# Substitutions in a nanobody against a Butyrivibrio LSM domain protein

Target, an LSM domain protein from Butyrivibrio: MKLKQFYNKKVNIVTKEEIAFSGVVTEYFYPDENESGKESIVIDSSSGNPVEFYEEDIKIIYNQDII

Starting nanobody (VHH), numbered sequentially along the chain: QVQLVESGGGSVQAGGSLRLSCAASGNTDDILAMGWFRQAPGKEREGVAALIVVVQDQYYADSVKGRFTVSLDNAKNTVYLQMNSLKPEDTALYYCAAGEGNFFQKILDAEDYDYWGQGTQVTVSA

Predicted starting complex, target first:
Amino acid sequence: MKLKQFYNKKVNIVTKEEIAFSGVVTEYFYPDENESGKESIVIDSSSGNPVEFYEEDIKIIYNQDII
Amino acid sequence: QVQLVESGGGSVQAGGSLRLSCAASGNTDDILAMGWFRQAPGKEREGVAALIVVVQDQYYADSVKGRFTVSLDNAKNTVYLQMNSLKPEDTALYYCAAGEGNFFQKILDAEDYDYWGQGTQVTVSA
Repeated sequence: MKLKQFYNKKVNIVTKEEIAFSGVVTEYFYPDENESGKESIVIDSSSGNPVEFYEEDIKIIYNQDII
Repeated sequence: QVQLVESGGGSVQAGGSLRLSCAASGNTDDILAMGWFRQAPGKEREGVAALIVVVQDQYYADSVKGRFTVSLDNAKNTVYLQMNSLKPEDTALYYCAAGEGNFFQKILDAEDYDYWGQGTQVTVSA
């Protein structure tokens, strides 16, 4: 799925609640690894705690190194 | 559907400035990124500048950093490209583009954009 392409990349994420996060994607989970049946990623955010995002939580995700 | 209309192109001498505008109309609520692209004769289309609508983060090609500025007027659904210190190498047809996709591997990659204007010509003479 589309979230896997961000594994090991520095990303910016804006949630559907319009809350912004940034960090390196350190884990990716296939849909069958989650009870929701949706893929997810974990970022190592600059705030120090890992944050998990499911595809449906994300309004936009993009690579910080986009040039 | 989204319609994009560029304006502000023209001819200018090197060192001059131009400001391009791109008015978006139609079903614009789902637009997440807007960008400027250009194509010179005999060259591939290239990304120039873009911004992420919800946070207005801005991104630039190395060739235009420090000279060009992209900005957004949300009230008018209009994105601008301020082009300063223009060079003959900036001569091209400039396109506005808008994307509804959630997933951008490269914000300056034309394949991530869904809607395109017809372009406005910028010509910079030596």

All structures and effects described here were computed, and none was confirmed by experiment.

## Step 1. Position 102

Substituting N to R at position 102, in CDR3, made predicted binding much stronger. Asparagine had offered only a backbone hydrogen bond to target I61. Arginine kept it, formed a salt bridge with target E55, hydrogen-bonded to the backbone of E55 and I58, and lay against K59. The reach of its long, charged side chain probably outweighed any repulsion from nearby target K16. R102 entered the baseline.

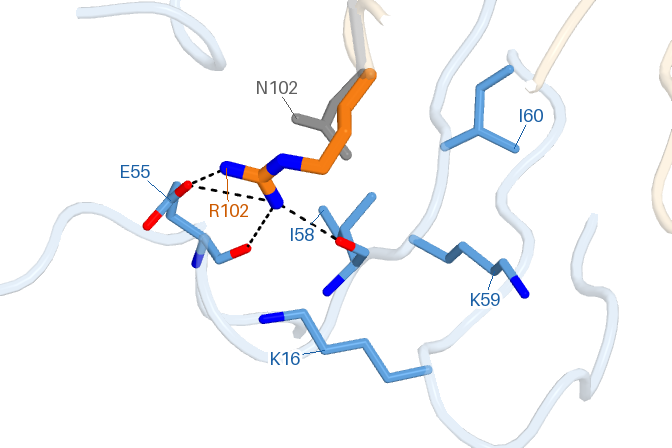
N to R at position 102 beside target K16, E55, I58, K59 and I60, with the old side chain gray, the new one orange and target residues blue. In every panel, a dashed line is a polar contact in that particular model; the text counts only contacts that most of the models share.

## Step 2. Position 57

In CDR2, D to L at position 57 had a negative predicted effect. Both side chains only grazed target Y62, so the contacts did not explain the loss. The baseline kept aspartate.

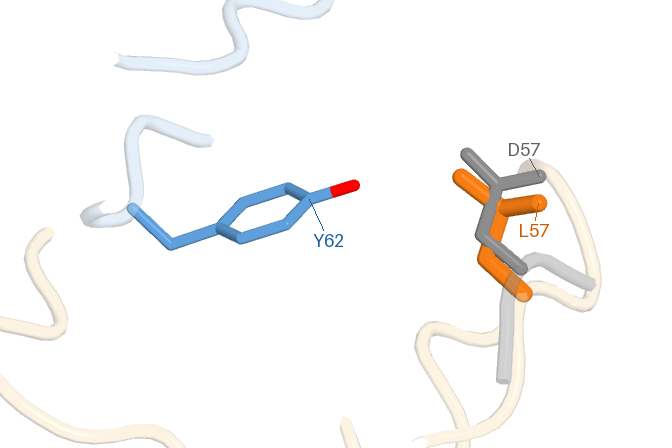
D to L at position 57, with target Y62.

## Step 3. Position 52

With I to D at position 52, also in CDR2, predicted binding was far weaker. Isoleucine had rested against target I60 and Y62. Aspartate stayed on Y62 and hydrogen-bonded to it but lost I60. Elsewhere, binder I107 reached target Y62 and binder L108 left target I67. A charge was probably a poor match for this largely nonpolar patch, and I52 was retained.

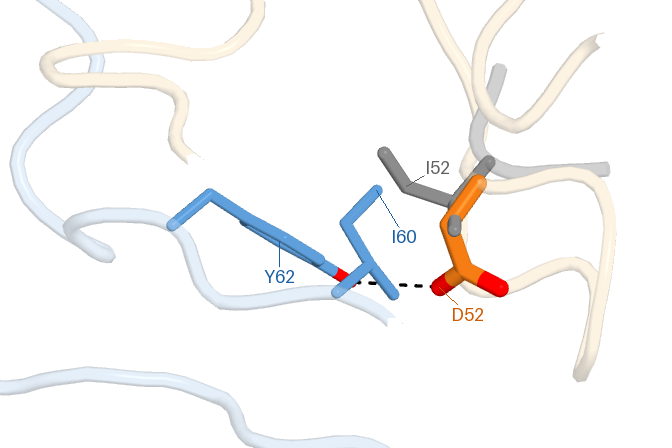
I to D at position 52, with target I60 and Y62.

## Step 4. Position 103

The CDR3 substitution F to L at position 103 left predicted binding essentially unchanged. Phenylalanine had contacted target K2, L3 and F6 in a helix, together with I61, and leucine kept all but L3. Binder Q105 gained contact with target F6, while binder R102 lost its salt bridge to target E55. The aromatic ring appeared dispensable, although F103 stayed in the baseline.

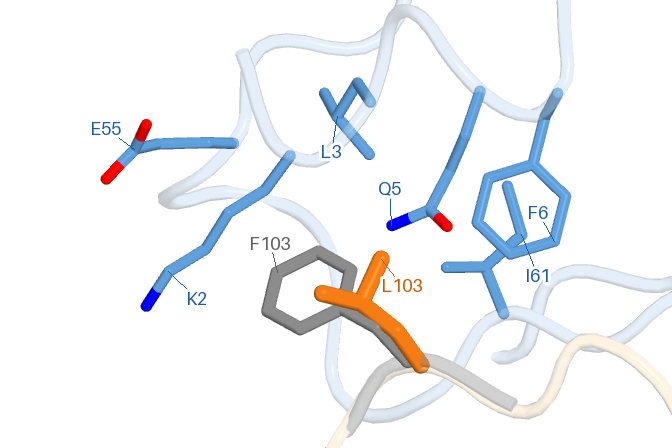
F to L at position 103, with target K2, L3, Q5, F6, E55 and I61.

## Step 5. Position 57

Predicted binding was weaker after D to T at position 57. Aspartate's marginal contact with target Y62 gave way to no consistent contact at all. The branched threonine may have been poorly shaped to reach the tyrosine, but so small a contact change was thin evidence. The substitution was dropped.

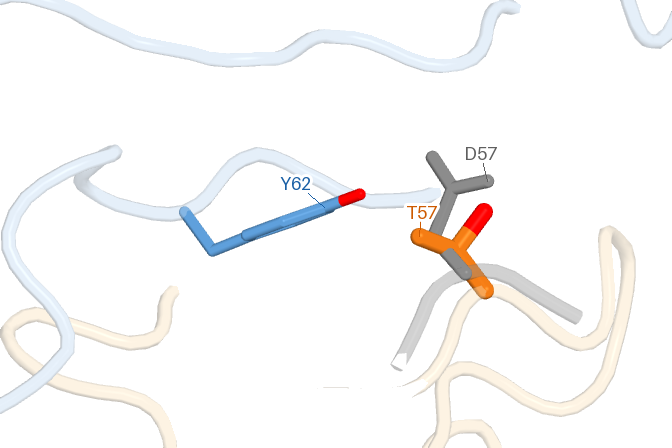
D to T at position 57, with target Y62.

## Step 6. Position 105

Q to D at position 105, in CDR3, had a positive predicted effect. Glutamine had touched and hydrogen-bonded to target Q5. Aspartate instead formed a salt bridge with target K9 and hydrogen bonds with N63, including a backbone pairing. A short acidic side chain seemed well suited to the neighboring lysine and amide, and D105 joined R102 in the baseline.

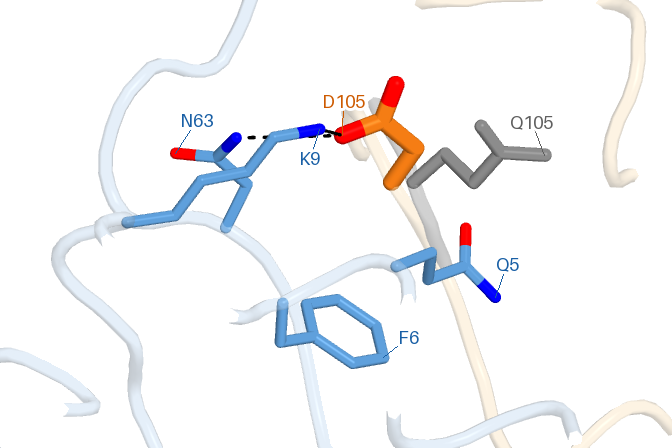
Q to D at position 105, with target Q5, F6, K9 and N63.

## Step 7. Position 108

Further along CDR3, L to E at position 108 weakened predicted binding. Leucine had covered I66 and I67 at the target's C terminus and made a backbone hydrogen bond with I66, whereas glutamate held no lasting contact. Other contacts shifted too, with binder D57 replacing binder Y59 on target Y62. The hydrophobic tail probably needed a nonpolar partner, and the baseline kept L108.

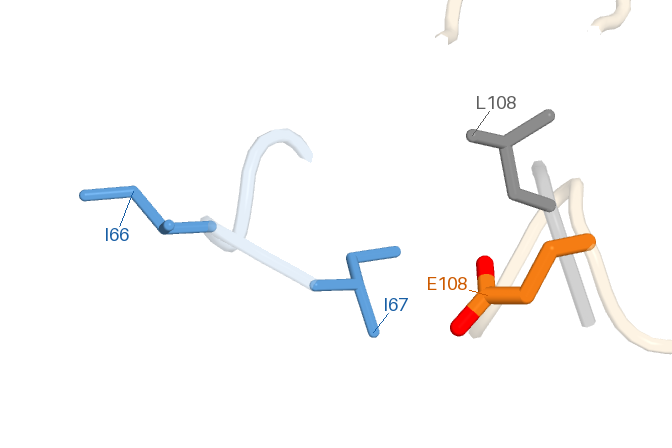
L to E at position 108, with target I66 and I67.

## Step 8. Position 105

The predicted effect of D to Y at position 105 was negative. Tyrosine lay against target Q5 and K9 but gave up the salt bridge to K9 and the hydrogen bonds to N63. Together with the earlier glutamine, this suggested that charge pairing mattered more here than bulk. D105 remained.

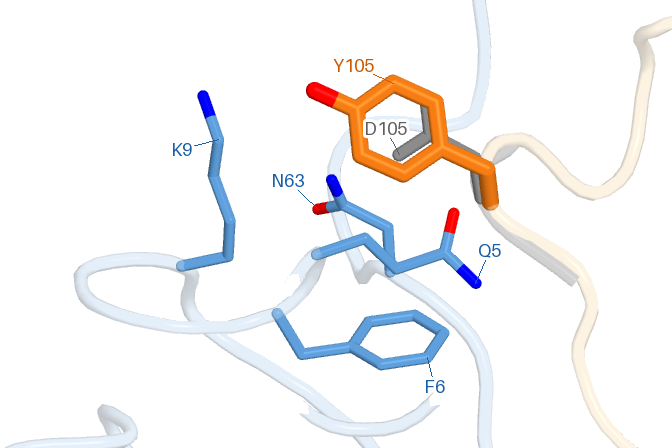
D to Y at position 105, with target Q5, F6, K9 and N63.

## Step 9. Position 52

I to Q at position 52 had a large negative predicted effect. Glutamine touched target I60 and Y62 just as isoleucine had, so the contacts alone did not account for it. Since both charged and neutral polar replacements fared badly, the site probably depended on isoleucine's hydrophobicity or branched shape. The baseline was unchanged.

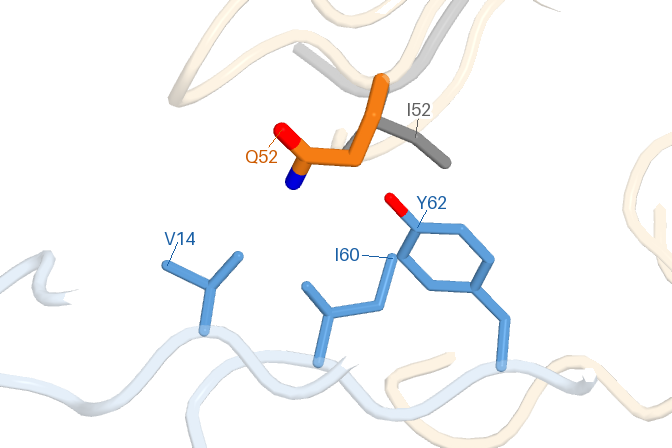
I to Q at position 52, with target V14, I60 and Y62.

## Step 10. Position 103

F to S at position 103 made little difference to predicted binding. Serine kept contact with target F6 but lost K2, L3 and I61, while binder R102 picked up target M1. As with leucine, the result implied that phenylalanine contributed less than its broad footprint suggested. Serine was not adopted.

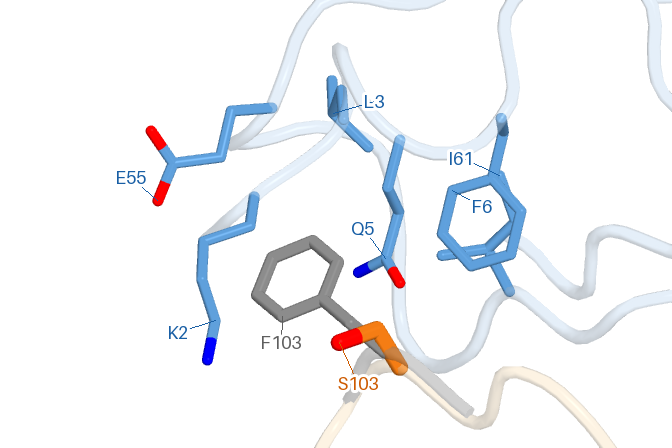
F to S at position 103, with target K2, L3, Q5, F6, E55 and I61.

## Step 11. Position 54

Predicted binding stayed about the same with V to S at position 54, in CDR2. Valine had contacted target V14, E18 and K59, and serine kept the charged pair but lost V14. This partly polar surface seemed to accept either small side chain. The baseline retained V54.

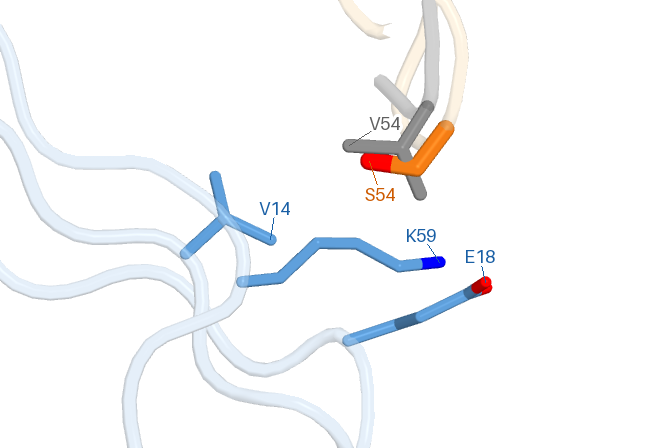
V to S at position 54, with target V14, E18 and K59.

## Step 12. Position 104

Predicted binding became stronger with F to V at position 104, in CDR3. Both residues made backbone hydrogen bonds with target I61 and N63, but side-chain packing moved from target I60 and Y62 to Y62 and I66. Among other shifts, binder D57 took over the hydrogen bond to target Y62 from binder Y59, which reached target I67. Valine favors an extended backbone and may have suited pairing with the target strand, although the surrounding adjustments could also have contributed. V104 was carried forward.

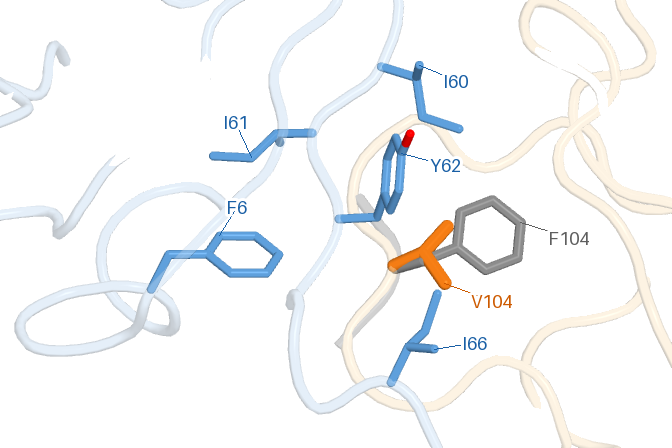
F to V at position 104, with target F6, I60, I61, Y62 and I66.

## Step 13. Position 106

The predicted effect of K to R at position 106, in CDR3, was neutral. Arginine preserved lysine's hydrogen bonds to the backbone of target D65 and I67, but lost the salt bridge with D65 and the packing against I66 and I67. The shared hydrogen bonds may have been sufficient. K106 stayed in the baseline.

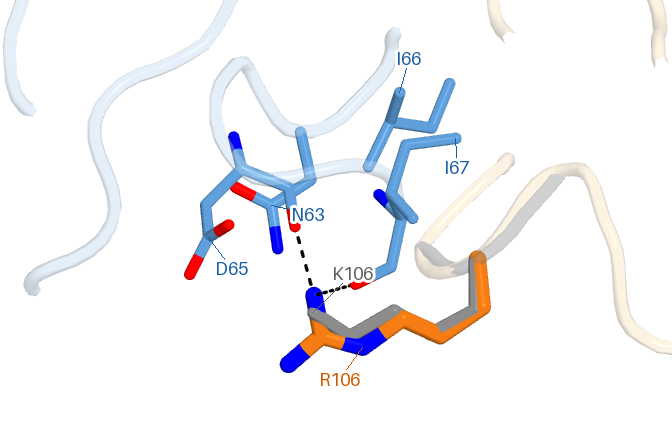
K to R at position 106, with target N63, D65, I66 and I67.

## Step 14. Position 57

D to N at position 57 did not appreciably alter predicted binding. In this baseline aspartate hydrogen-bonded to target Y62, and asparagine did the same. Given the losses with leucine and threonine on an earlier baseline, the shape and polar tip common to D and N seemed more important than charge. D57 was kept.

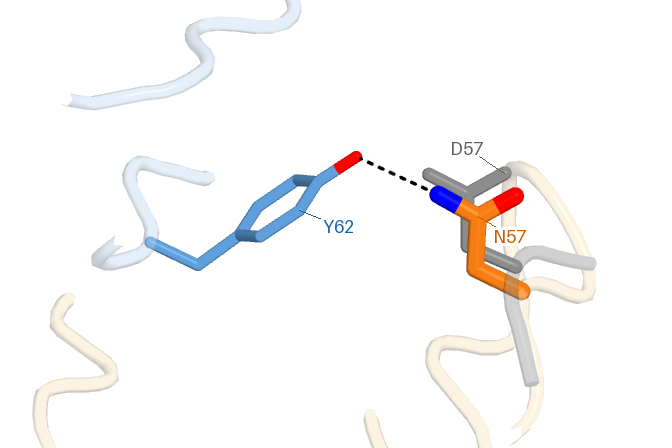
D to N at position 57, with target Y62.

## Step 15. Position 102

The reversion R to N at position 102 made predicted binding much weaker. The backbone bond to target I61 survived, but the side-chain interactions with target E55, I58 and K59 disappeared. Binder L32 also left target K59, and binder F103 left target K2 and L3. Arginine thus appeared to steady its neighbors as well, and it remained in the baseline.

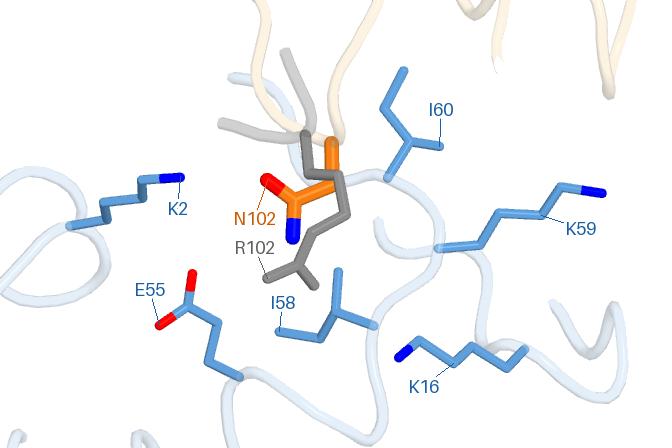
R to N at position 102, with target K2, K16, E55, I58, K59 and I60.

## Step 16. Position 102

R to D at position 102 produced a strongly negative predicted effect. Aspartate kept the backbone bond to target I61 and formed a salt bridge with target K2, but lost E55, I58 and K59. Binder L32 again left target K59, and binder F103 exchanged target L3 and E55 for Q5. Like asparagine, aspartate probably lacked the length and hydrogen-bond donors to replace arginine, and it was not adopted.

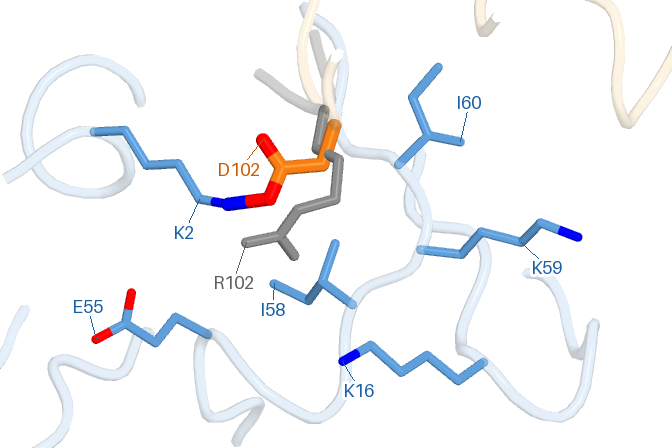
R to D at position 102, with target K2, K16, E55, I58, K59 and I60.

## Final design and target preferences

The best design was the baseline reached at step 12, carrying R102, V104 and D105. Its interface was modelled with confidence, and its predicted binding was far stronger than that of the starting nanobody.

Final sequence: QVQLVESGGGSVQAGGSLRLSCAASGNTDDILAMGWFRQAPGKEREGVAALIVVVQDQYYADSVKGRFTVSLDNAKNTVYLQMNSLKPEDTALYYCAAGEGRFVDKILDAEDYDYWGQGTQVTVSA

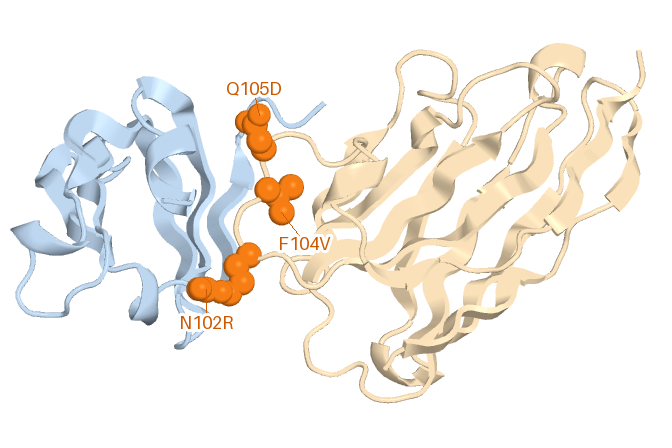
The whole final complex, with the target pale blue, the binder pale orange and side chains that differ from the start as orange spheres.

The predictions favored a CDR3 that paired its backbone with the target strand at I61 and N63 and met the flanking charges. Binder position 102 called for arginine, reaching target E55 and the backbone of I58. Position 105 did best with aspartate, facing target K9 and N63, and position 104 preferred compact valine to phenylalanine. Nonpolar side chains were favored at binder position 52, against target I60 and Y62, and at 108, against the target's terminal isoleucines. Position 57 suited aspartate or asparagine near target Y62, while 54, 103 and 106 tolerated the replacements tried.

The choices to avoid, by these predictions, were short polar or acidic residues at binder position 102, polar residues at 52, glutamate at 108, tyrosine at 105, and leucine or threonine at 57.